Q: What surface does this nanobody cover on its target, an SMI1/KNR4 family protein from Flavobacteriaceae?

A: It covers a helical stretch with exposed hydrophobic and charged side chains, plus neighboring loops, one rich in glutamate and another bearing a tryptophan. The structures and binding changes here all come from a prediction model's scoring of the interface, with no laboratory measurement.

Q: The target sequence is MGNLPATEKEIAETEIRLGIKLPADYKEFLKIANGYPTYNDAVEPSFEKINQIEYLKNFDPDMIKIWSQKQTEDIGKELNKSIIVAGKQEEQWFLLIPPTDKNDKWKYWKFASWIPGEIEYKNLTEYFLDTINGIE

The starting nanobody is QVQLQESGGGLVQAGGSLRLSCAASGTILSRNARGWYRQAPGKQREWVAGITFSGSTEYADFVKGRFTISRDNAKNTVFLQMNSLKPEDTAVYYCNRWFKGLDTGDLPWGKGTQVTVSS

Predicted complex (target, then binder):
């Protein structure tokens, strides 16, 4: 069921629901696979269907509270803006973080739900290439 | 809404055993890492043990191989098997999500379950 491409209508409905335009590379990915399970979901988060993505603060508000402590408050600020696009029922998450200013870019984070440590990617392509290279 | 229900505590003599259970629901997902914590009168709550969804476990030094954490992922339930109990183990025991290396005191807590070890 999750292998059918997302339609333009489904993507647009989600953008209206979230109140934001999603990054172009993520939308192109959705048109290839709407929902994408992974072999090793302890390491590689399974991507959600477009109608299941949401702001992390609505999905897991306790995560925001925990990471907003002084020693990690910069991470907490990013999590508070983030959209969870993979791993909602897994240990590893993939997050899209919208820019705050017009000069900022979207951030692409792989994030463990229980231990400090984000891995930041330039874009979705860099993440998938890193995943493929890690197989070798 | 009750999200955490600890049970299995009681009065036991030193050297005895108890098995604690924690059922979770709501925003505490079955794949979240879980931990056991305890609080004795007049002391701060302290971490006892943690377990990830995949089954990796960690224990506080004072456990000394006496306690075993486990989980039943299908029932969203974690357990703490406590053997060789000592009077200093007397405390209210709590479960919650476990964030390794972070203070979780601001999270919602259940009522806990009282463990009392008589000498």
């Amino acid at each position: 069921m999750g292998n059918l491409p997302a339609t333009e209508k489904e993507i647009a409905e989600t953008e209206i629901r979230l109140g934001i335009k999603l990054p172009a590379d993520y939308k192109e990915f959705l048109k290839i696979a709407n929902g994408y399970p992974t072999y090793n979901d302890a390491v590689e988060p399974s991507f959600e269907k477009i109608n299941q993505i949401e702001y992390l603060k609505n999905f897991d508000p306790d995560m925001i509270k925990i990471w907003s402590q002084k020693q990690t408050e910069d991470i907490g600020k990013e999590l508070n803006k983030s959209i969870i696009v993979a791993g909602k029922q897994e240990e590893q998450w993939f997050l899209l973080i919208p820019p705050t200013d017009k000069n900022d870019k979207w951030k692409y984070w792989k994030f463990a739900s229980w231990i400090p440590g984000e891995i930041e990617y330039k874009n979705l392509t860099e993440y998938f290439l890193d995943t493929i290279n890690g197989i070798e | 809404q009750v999200q955490l229900q600890e049970s299995g505590g009681g009065l036991v003599q030193a050297g005895g055993s108890l098995r604690l259970s924690c059922a979770a629901s709501g925003t505490i997902l079955s794949r979240n890492a879980r931990g056991w914590y305890r609080q004795a009168p007049g002391k701060q709550r302290e971490w006892v043990a943690g377990i990830t969804f995949s089954g990796s476990t960690e224990y506080a030094d004072f456990v000394k191989g006496r306690f075993t954490i486990s989980r039943d992922n299908a029932k969203n339930t974690v357990f703490l098997q406590m053997n060789s109990l000592k009077p200093e183990d007397t405390a209210v025991y709590y479960c919650n999500r476990w964030f390794k290396g972070l203070d979780t005191g601001d999270l919602p807590w259940g009522k806990g379950t009282q463990v009392t070890v008589s000498s």

Numbering runs sequentially along each chain, without an antibody scheme. Mutations are always in the binder, and each mutant is compared with the template, the best design so far. What does R97K do in CDR3, where the arginine forms a salt bridge with target D60?

A: It is predicted to weaken binding, and the model cannot place the mutant reliably. Lysine keeps the charge, so the bridge may depend on arginine's reach and its flat guanidinium group, which can donate several hydrogen bonds.

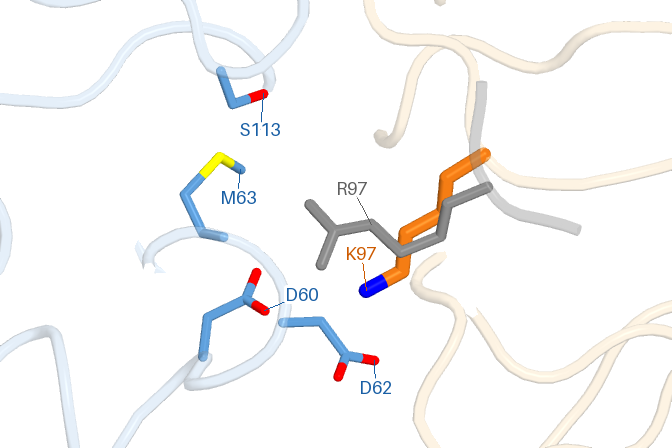
R97K near target D60, D62, M63 and S113, with the old side chain gray, the new one orange and target residues blue. The close-ups each come from a single predicted structure, whose polar contacts are dashed; the discussion ignores those that don't recur across predictions.

Q: L107, also in CDR3, rests against target D62 and I66. What about L107M?

A: The mutant is less likely to bind, by the model, and has no dependable pose. Methionine is also hydrophobic, but leucine's compact, branched shape may fit this spot on the helix better.

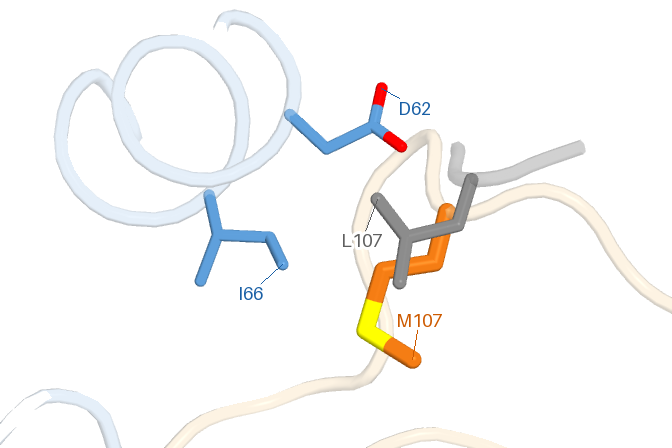
L107M beside target D62 and I66.

Q: Take F99L, T104S and D106N together. In CDR3, F99 packs against target M63, I66 and W114, T104 touches I66, and D106 lies along K65, hydrogen bonding to it through the backbone.

A: This mutant is inferior by the score, with its placement uncertain. Two side chains shrink around target I66 and a negative charge disappears beside K65. Any of these could contribute.

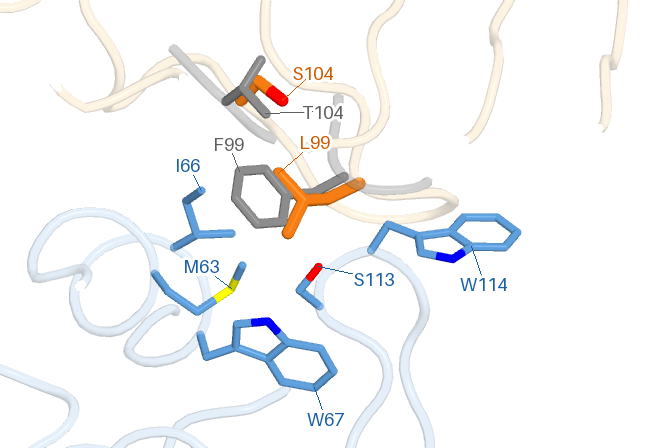
F99L and T104S with target M63, I66, W67, S113 and W114.

Q: What if L107P puts proline against target D62 and I66 in place of leucine?

A: Weaker binding is predicted, and no convincing pose emerges. Proline reaches less far and constrains the backbone, so it probably cannot reproduce leucine's packing.

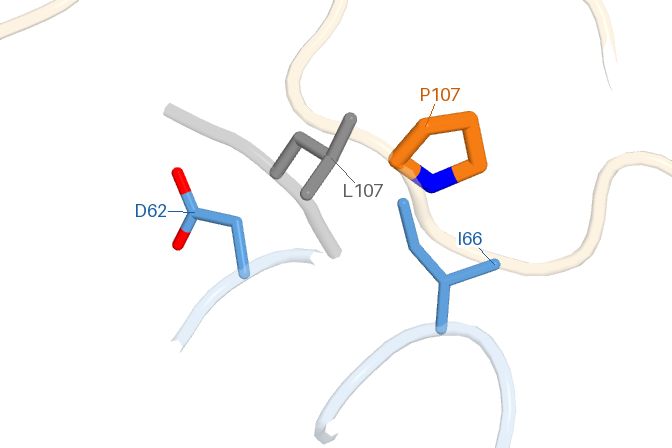
L107P next to target D62 and I66.

Q: How do R97H, D103S and T104Y fare? R97 pairs with target D60, the backbone of CDR3's D103 hydrogen bonds to Q69, and T104 meets I66.

A: By the model, the mutant is less likely to bind, and its position is unresolved. Histidine is shorter than arginine and mostly neutral, so a lost salt bridge is plausible, though the other mutations may matter too.

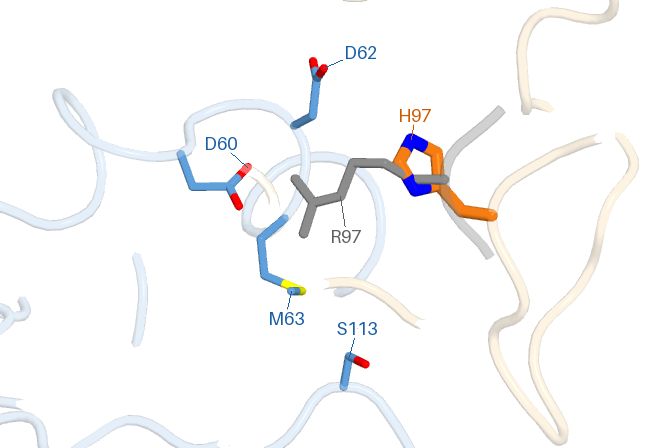
R97H with target D60, D62, M63 and S113.

Q: Consider W98Y, T104G and D106G, all in CDR3. The original residues contact target W114, I66 and K65, respectively.

A: The combination is predicted to weaken binding and yields no trustworthy pose. A smaller ring offers less packing surface, and two glycines could loosen the loop, but these effects cannot be separated.

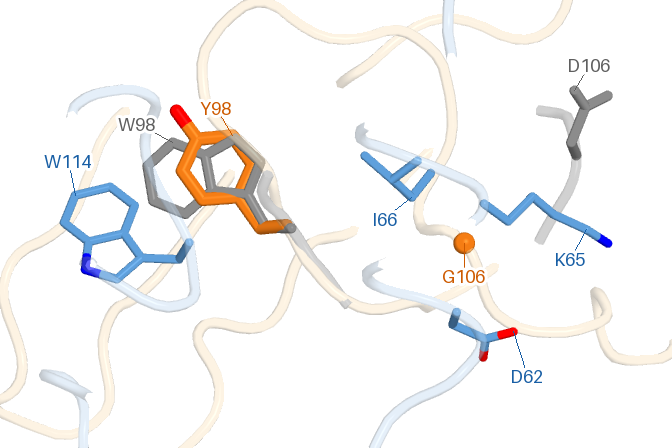
D106G and W98Y, overlaid on the template's pose, with target D62, K65, I66 and W114.

Q: And F99Y, K100R and D106G? F99 sits against target M63, I66 and W114. K100 packs on W114 and I115, sharing a backbone hydrogen bond with W114, and D106 contacts K65.

A: The score rates this mutant inferior, and the docking is uncertain. Tyrosine may bring a hydroxyl into hydrophobic surroundings, although the bulkier arginine or flexible glycine could also be responsible.

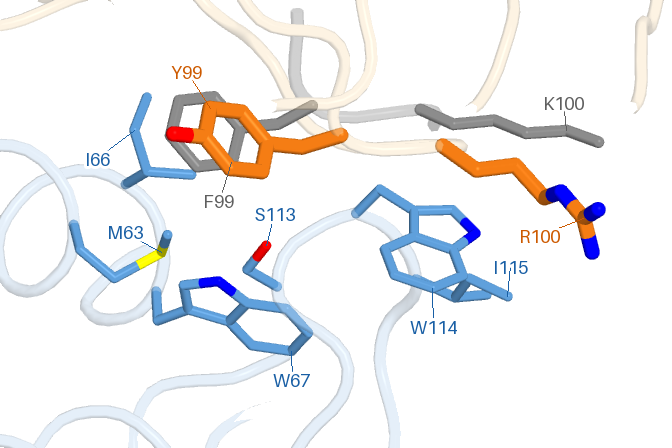
F99Y and K100R among target M63, I66, W67, S113, W114 and I115.

Q: L107Y swaps the leucine on target D62 and I66 for an aromatic ring. What happens?

A: Binding is predicted to weaken, again without a reliable pose. With methionine, proline and tyrosine each falling short alone, this position seems to need leucine's particular size and shape.

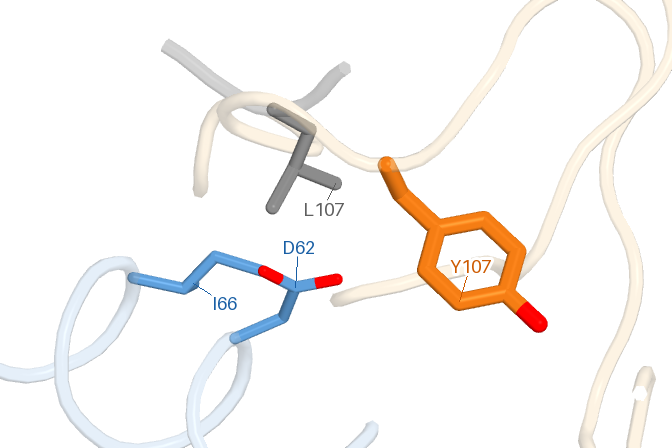
L107Y alongside target D62 and I66.

Q: In CDR2, the backbone of S54 hydrogen bonds to target E91. What does S54H do?

A: Predicted binding is about unchanged. Histidine hydrogen bonds to target E91 and also reaches D41. There appears to be room for a larger polar residue, but the added contact brings no evident benefit.

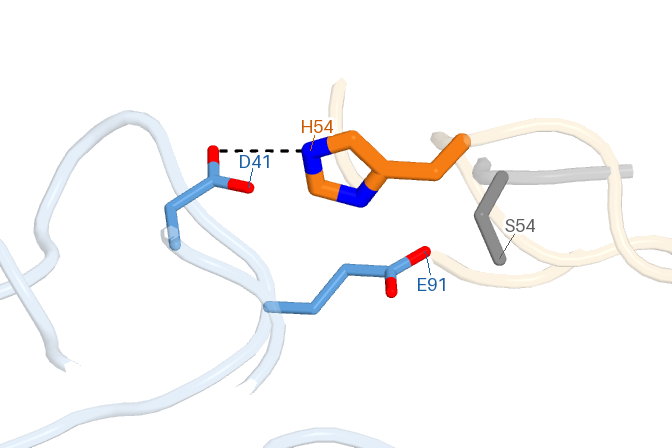
S54H with target D41 and E91.

Q: T52, in the same loop, leans on target W114. How about T52S?

A: The mutant is about equal by the score. Serine still touches target W114, suggesting that threonine's methyl group is dispensable, while binder T104 loses its contact with I66. The template stays as it is.

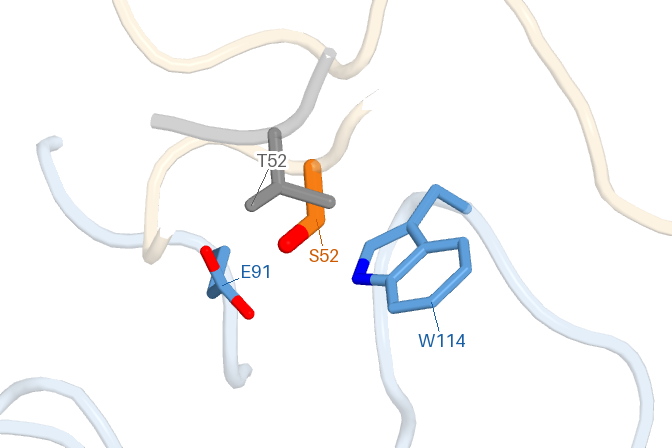
T52S near target E91 and W114.

Q: What comes of K100P, replacing the lysine that packs on target W114 and I115 and bonds to the W114 backbone?

A: It is predicted to strengthen binding and becomes the template. Proline only grazes target I115, and the backbone bond is gone. Binder A33 and T52 also leave W114, and S54 loses its bond to E91. In exchange, binder I28 meets target F59, F99 meets S113, and L102 meets I115. Proline may stiffen CDR3 in a shape that seats the nanobody better.

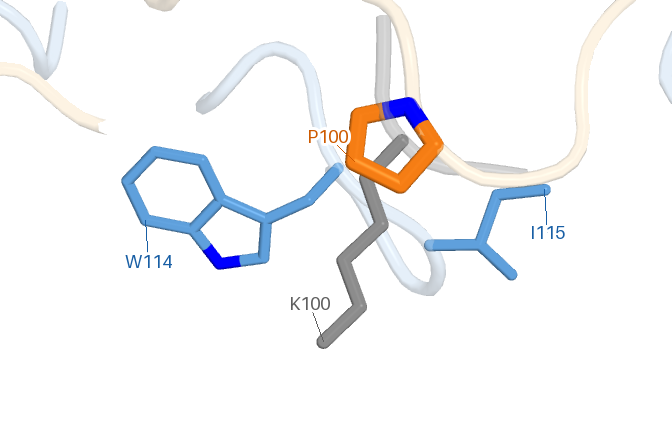
K100P beside target W114 and I115.

Q: On that template, what about R97Y, F99L and L102I? R97 bridges to target D60, F99 contacts M63, I66 and S113, and L102 in CDR3 contacts I66, W67 and I115.

A: This mutant is far less likely to bind, by the model, which finds no firm placement. It removes the charge facing target D60 and reshapes two hydrophobic contacts, so the damage may be shared.

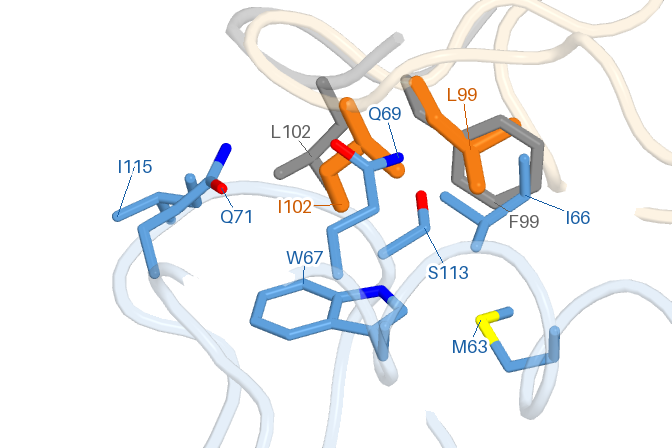
L102I and F99L, overlaid on the template's pose, with target M63, I66, W67, Q69, Q71, S113 and I115.

Q: P100 just brushes target I115. What does P100A give?

A: It is inferior by the score. Alanine restores the backbone bond to target W114 and packing on W114 and I115, while binder A33, T52 and S54 regain their earlier contacts. However, binder I28 leaves target F59 and D60, and L102 leaves I115. Alanine thus resembles lysine, suggesting that the advantage comes from proline's backbone constraint more than from removing the charge.

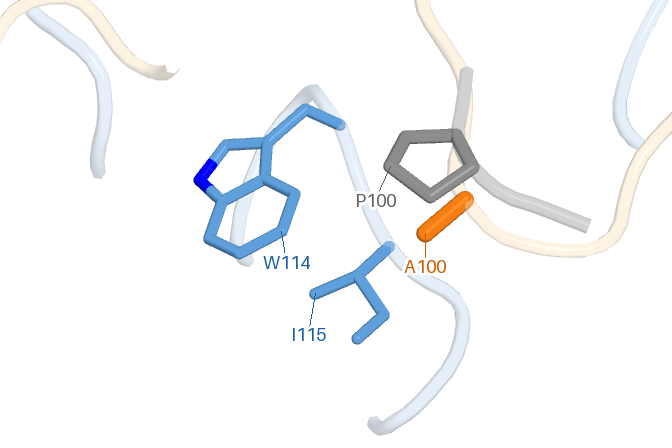
P100A with target W114 and I115.

Q: And F99G, where the phenylalanine lies against target M63, I66 and S113?

A: Much weaker binding is predicted, with no credible pose. This single mutation removes the whole side chain and frees the backbone, supporting the idea that the ring is a hydrophobic anchor.

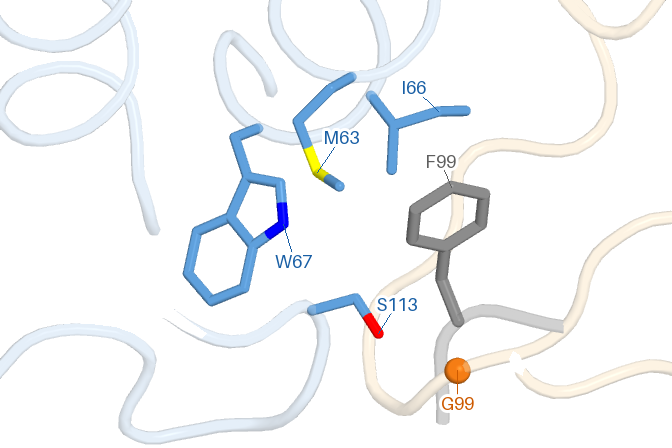
F99G, overlaid on the template's pose, with target M63, I66, W67 and S113.

Q: Take R31N, L102H and P108D. R31 in CDR1 now forms a salt bridge with target D41, bonds to the Q89 backbone and packs on Q89 and E90. In CDR3, L102 touches target I66, W67 and I115, and P108 grazes D62.

A: The mutant is more likely to bind, by the model, and all three mutations enter the template. N31 gives up the salt bridge but keeps the other contacts. H102 retains leucine's partners, adds target Q69 and T72, and hydrogen bonds to T72. D108 makes no lasting contact. Binder G101 gains a backbone bond to target Q71, while I28 loses F59. Histidine plausibly suits this border between hydrophobic and polar surface, but its contribution is not isolated.

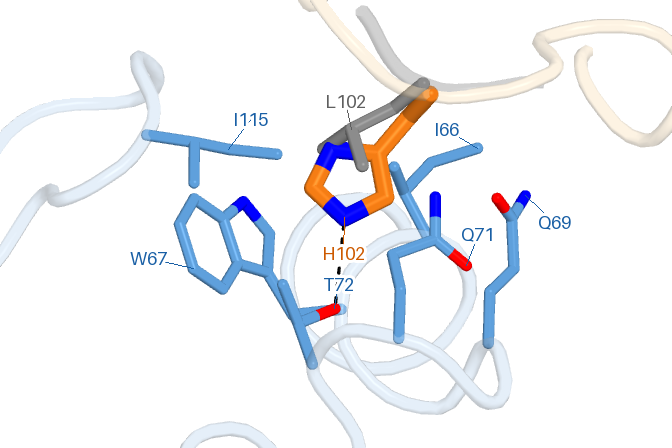
L102H among target I66, W67, Q69, Q71, T72 and I115.

Q: What about N32Y, S54H and P100F? N32 in CDR1 has no consistent target contact, S54 lightly touches E91, and P100 skims S113 and I115.

A: Together they are predicted to weaken binding greatly. Yet Y32 hydrogen bonds to target D60, H54 bonds to D41 and E91 and touches A42, and F100 bonds to the S113 backbone and packs on W114 and P116. Binder A33 and T52 return to W114, while G101 loses Q71 and H102 loses I115. The new contacts do not explain the drop. Losing proline is a reasonable suspect, given the alanine result, though Y32 is never tested alone.

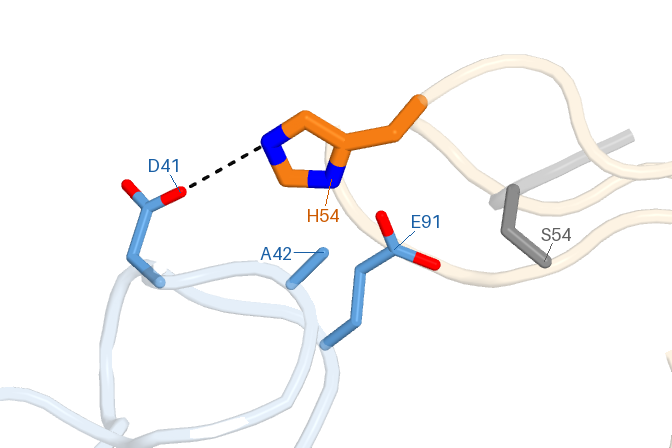
S54H with target D41, A42 and E91.

Q: How do T27L, F53M and T104V fare? T27 in CDR1 has no stable target contact, F53 in CDR2 packs on E91, and T104 only grazes I66.

A: This mutant is superior by the score and becomes the template. L27 packs against target F59 and Q89, and binder I28 regains F59. M53 lies along target E90 and E91, with a backbone bond to E91. V104 still only grazes I66, and H102 stops packing on T72 but keeps its hydrogen bond. Better hydrophobic cover of F59 may help, as may methionine's flexibility, but no mutation can be credited alone.

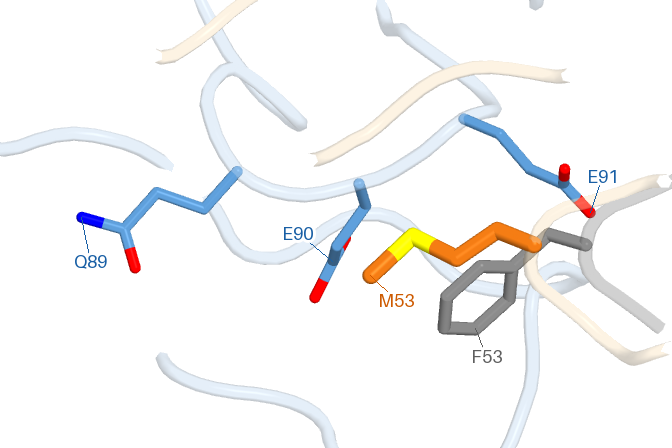
F53M beside target Q89, E90 and E91.

Q: And S54G, P100M and G101I? S54 brushes target E91, P100 now rests on W114, and the G101 backbone bonds to Q71.

A: The model makes this mutant far less likely to bind and cannot settle its position. Replacing adjacent proline and glycine residues could disrupt the CDR3 turn, though S54G may also contribute.

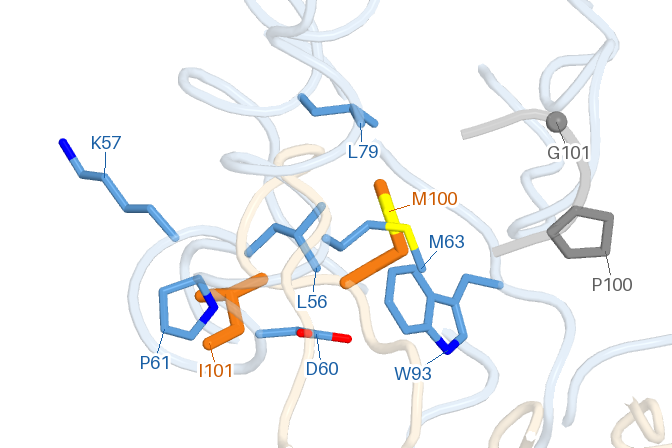
P100M and G101I, overlaid on the template's pose, with target L56, K57, D60, P61, M63, L79 and W93.

Q: Which design comes out best overall?

A: The one carrying T27L, R31N, F53M, K100P, L102H, T104V and P108D. It is predicted to bind much more strongly than the start, although confidence in its interface is only moderate.

Its sequence is QVQLQESGGGLVQAGGSLRLSCAASGLILSNNARGWYRQAPGKQREWVAGITMSGSTEYADFVKGRFTISRDNAKNTVFLQMNSLKPEDTAVYYCNRWFPGHDVGDLDWGKGTQVTVSS

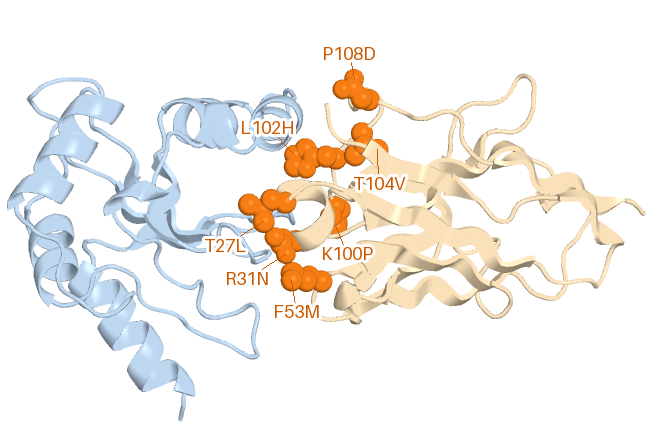
The whole final complex, with the target pale blue, the binder pale orange and side chains that differ from the start as orange spheres.

Q: What does this target want from a binder?

A: The predictions favor a CDR3 with arginine at 97 facing target D60, phenylalanine at 99 against M63 and I66, leucine at 107 against D62 and I66, and proline at 100, probably to shape the loop. Single mutations support each choice. Binder G101, D103 and D106 add backbone bonds to target Q71, Q69 and K65.

With evidence only from combined mutations, the predictions also favor histidine at 102 between target W67 and T72, leucine at 27 beside binder I28 on target F59, and asparagine at 31 and methionine at 53 along the target's Q89 to E91 loop. Positions 52 and 54 tolerate serine and histidine, respectively, in the starting design.

They argue against even conservative swaps at 97 and 107, removing the ring at 99, or giving up proline at 100. Extra contacts are no guarantee of better predicted binding if they come at the cost of the loop's fit.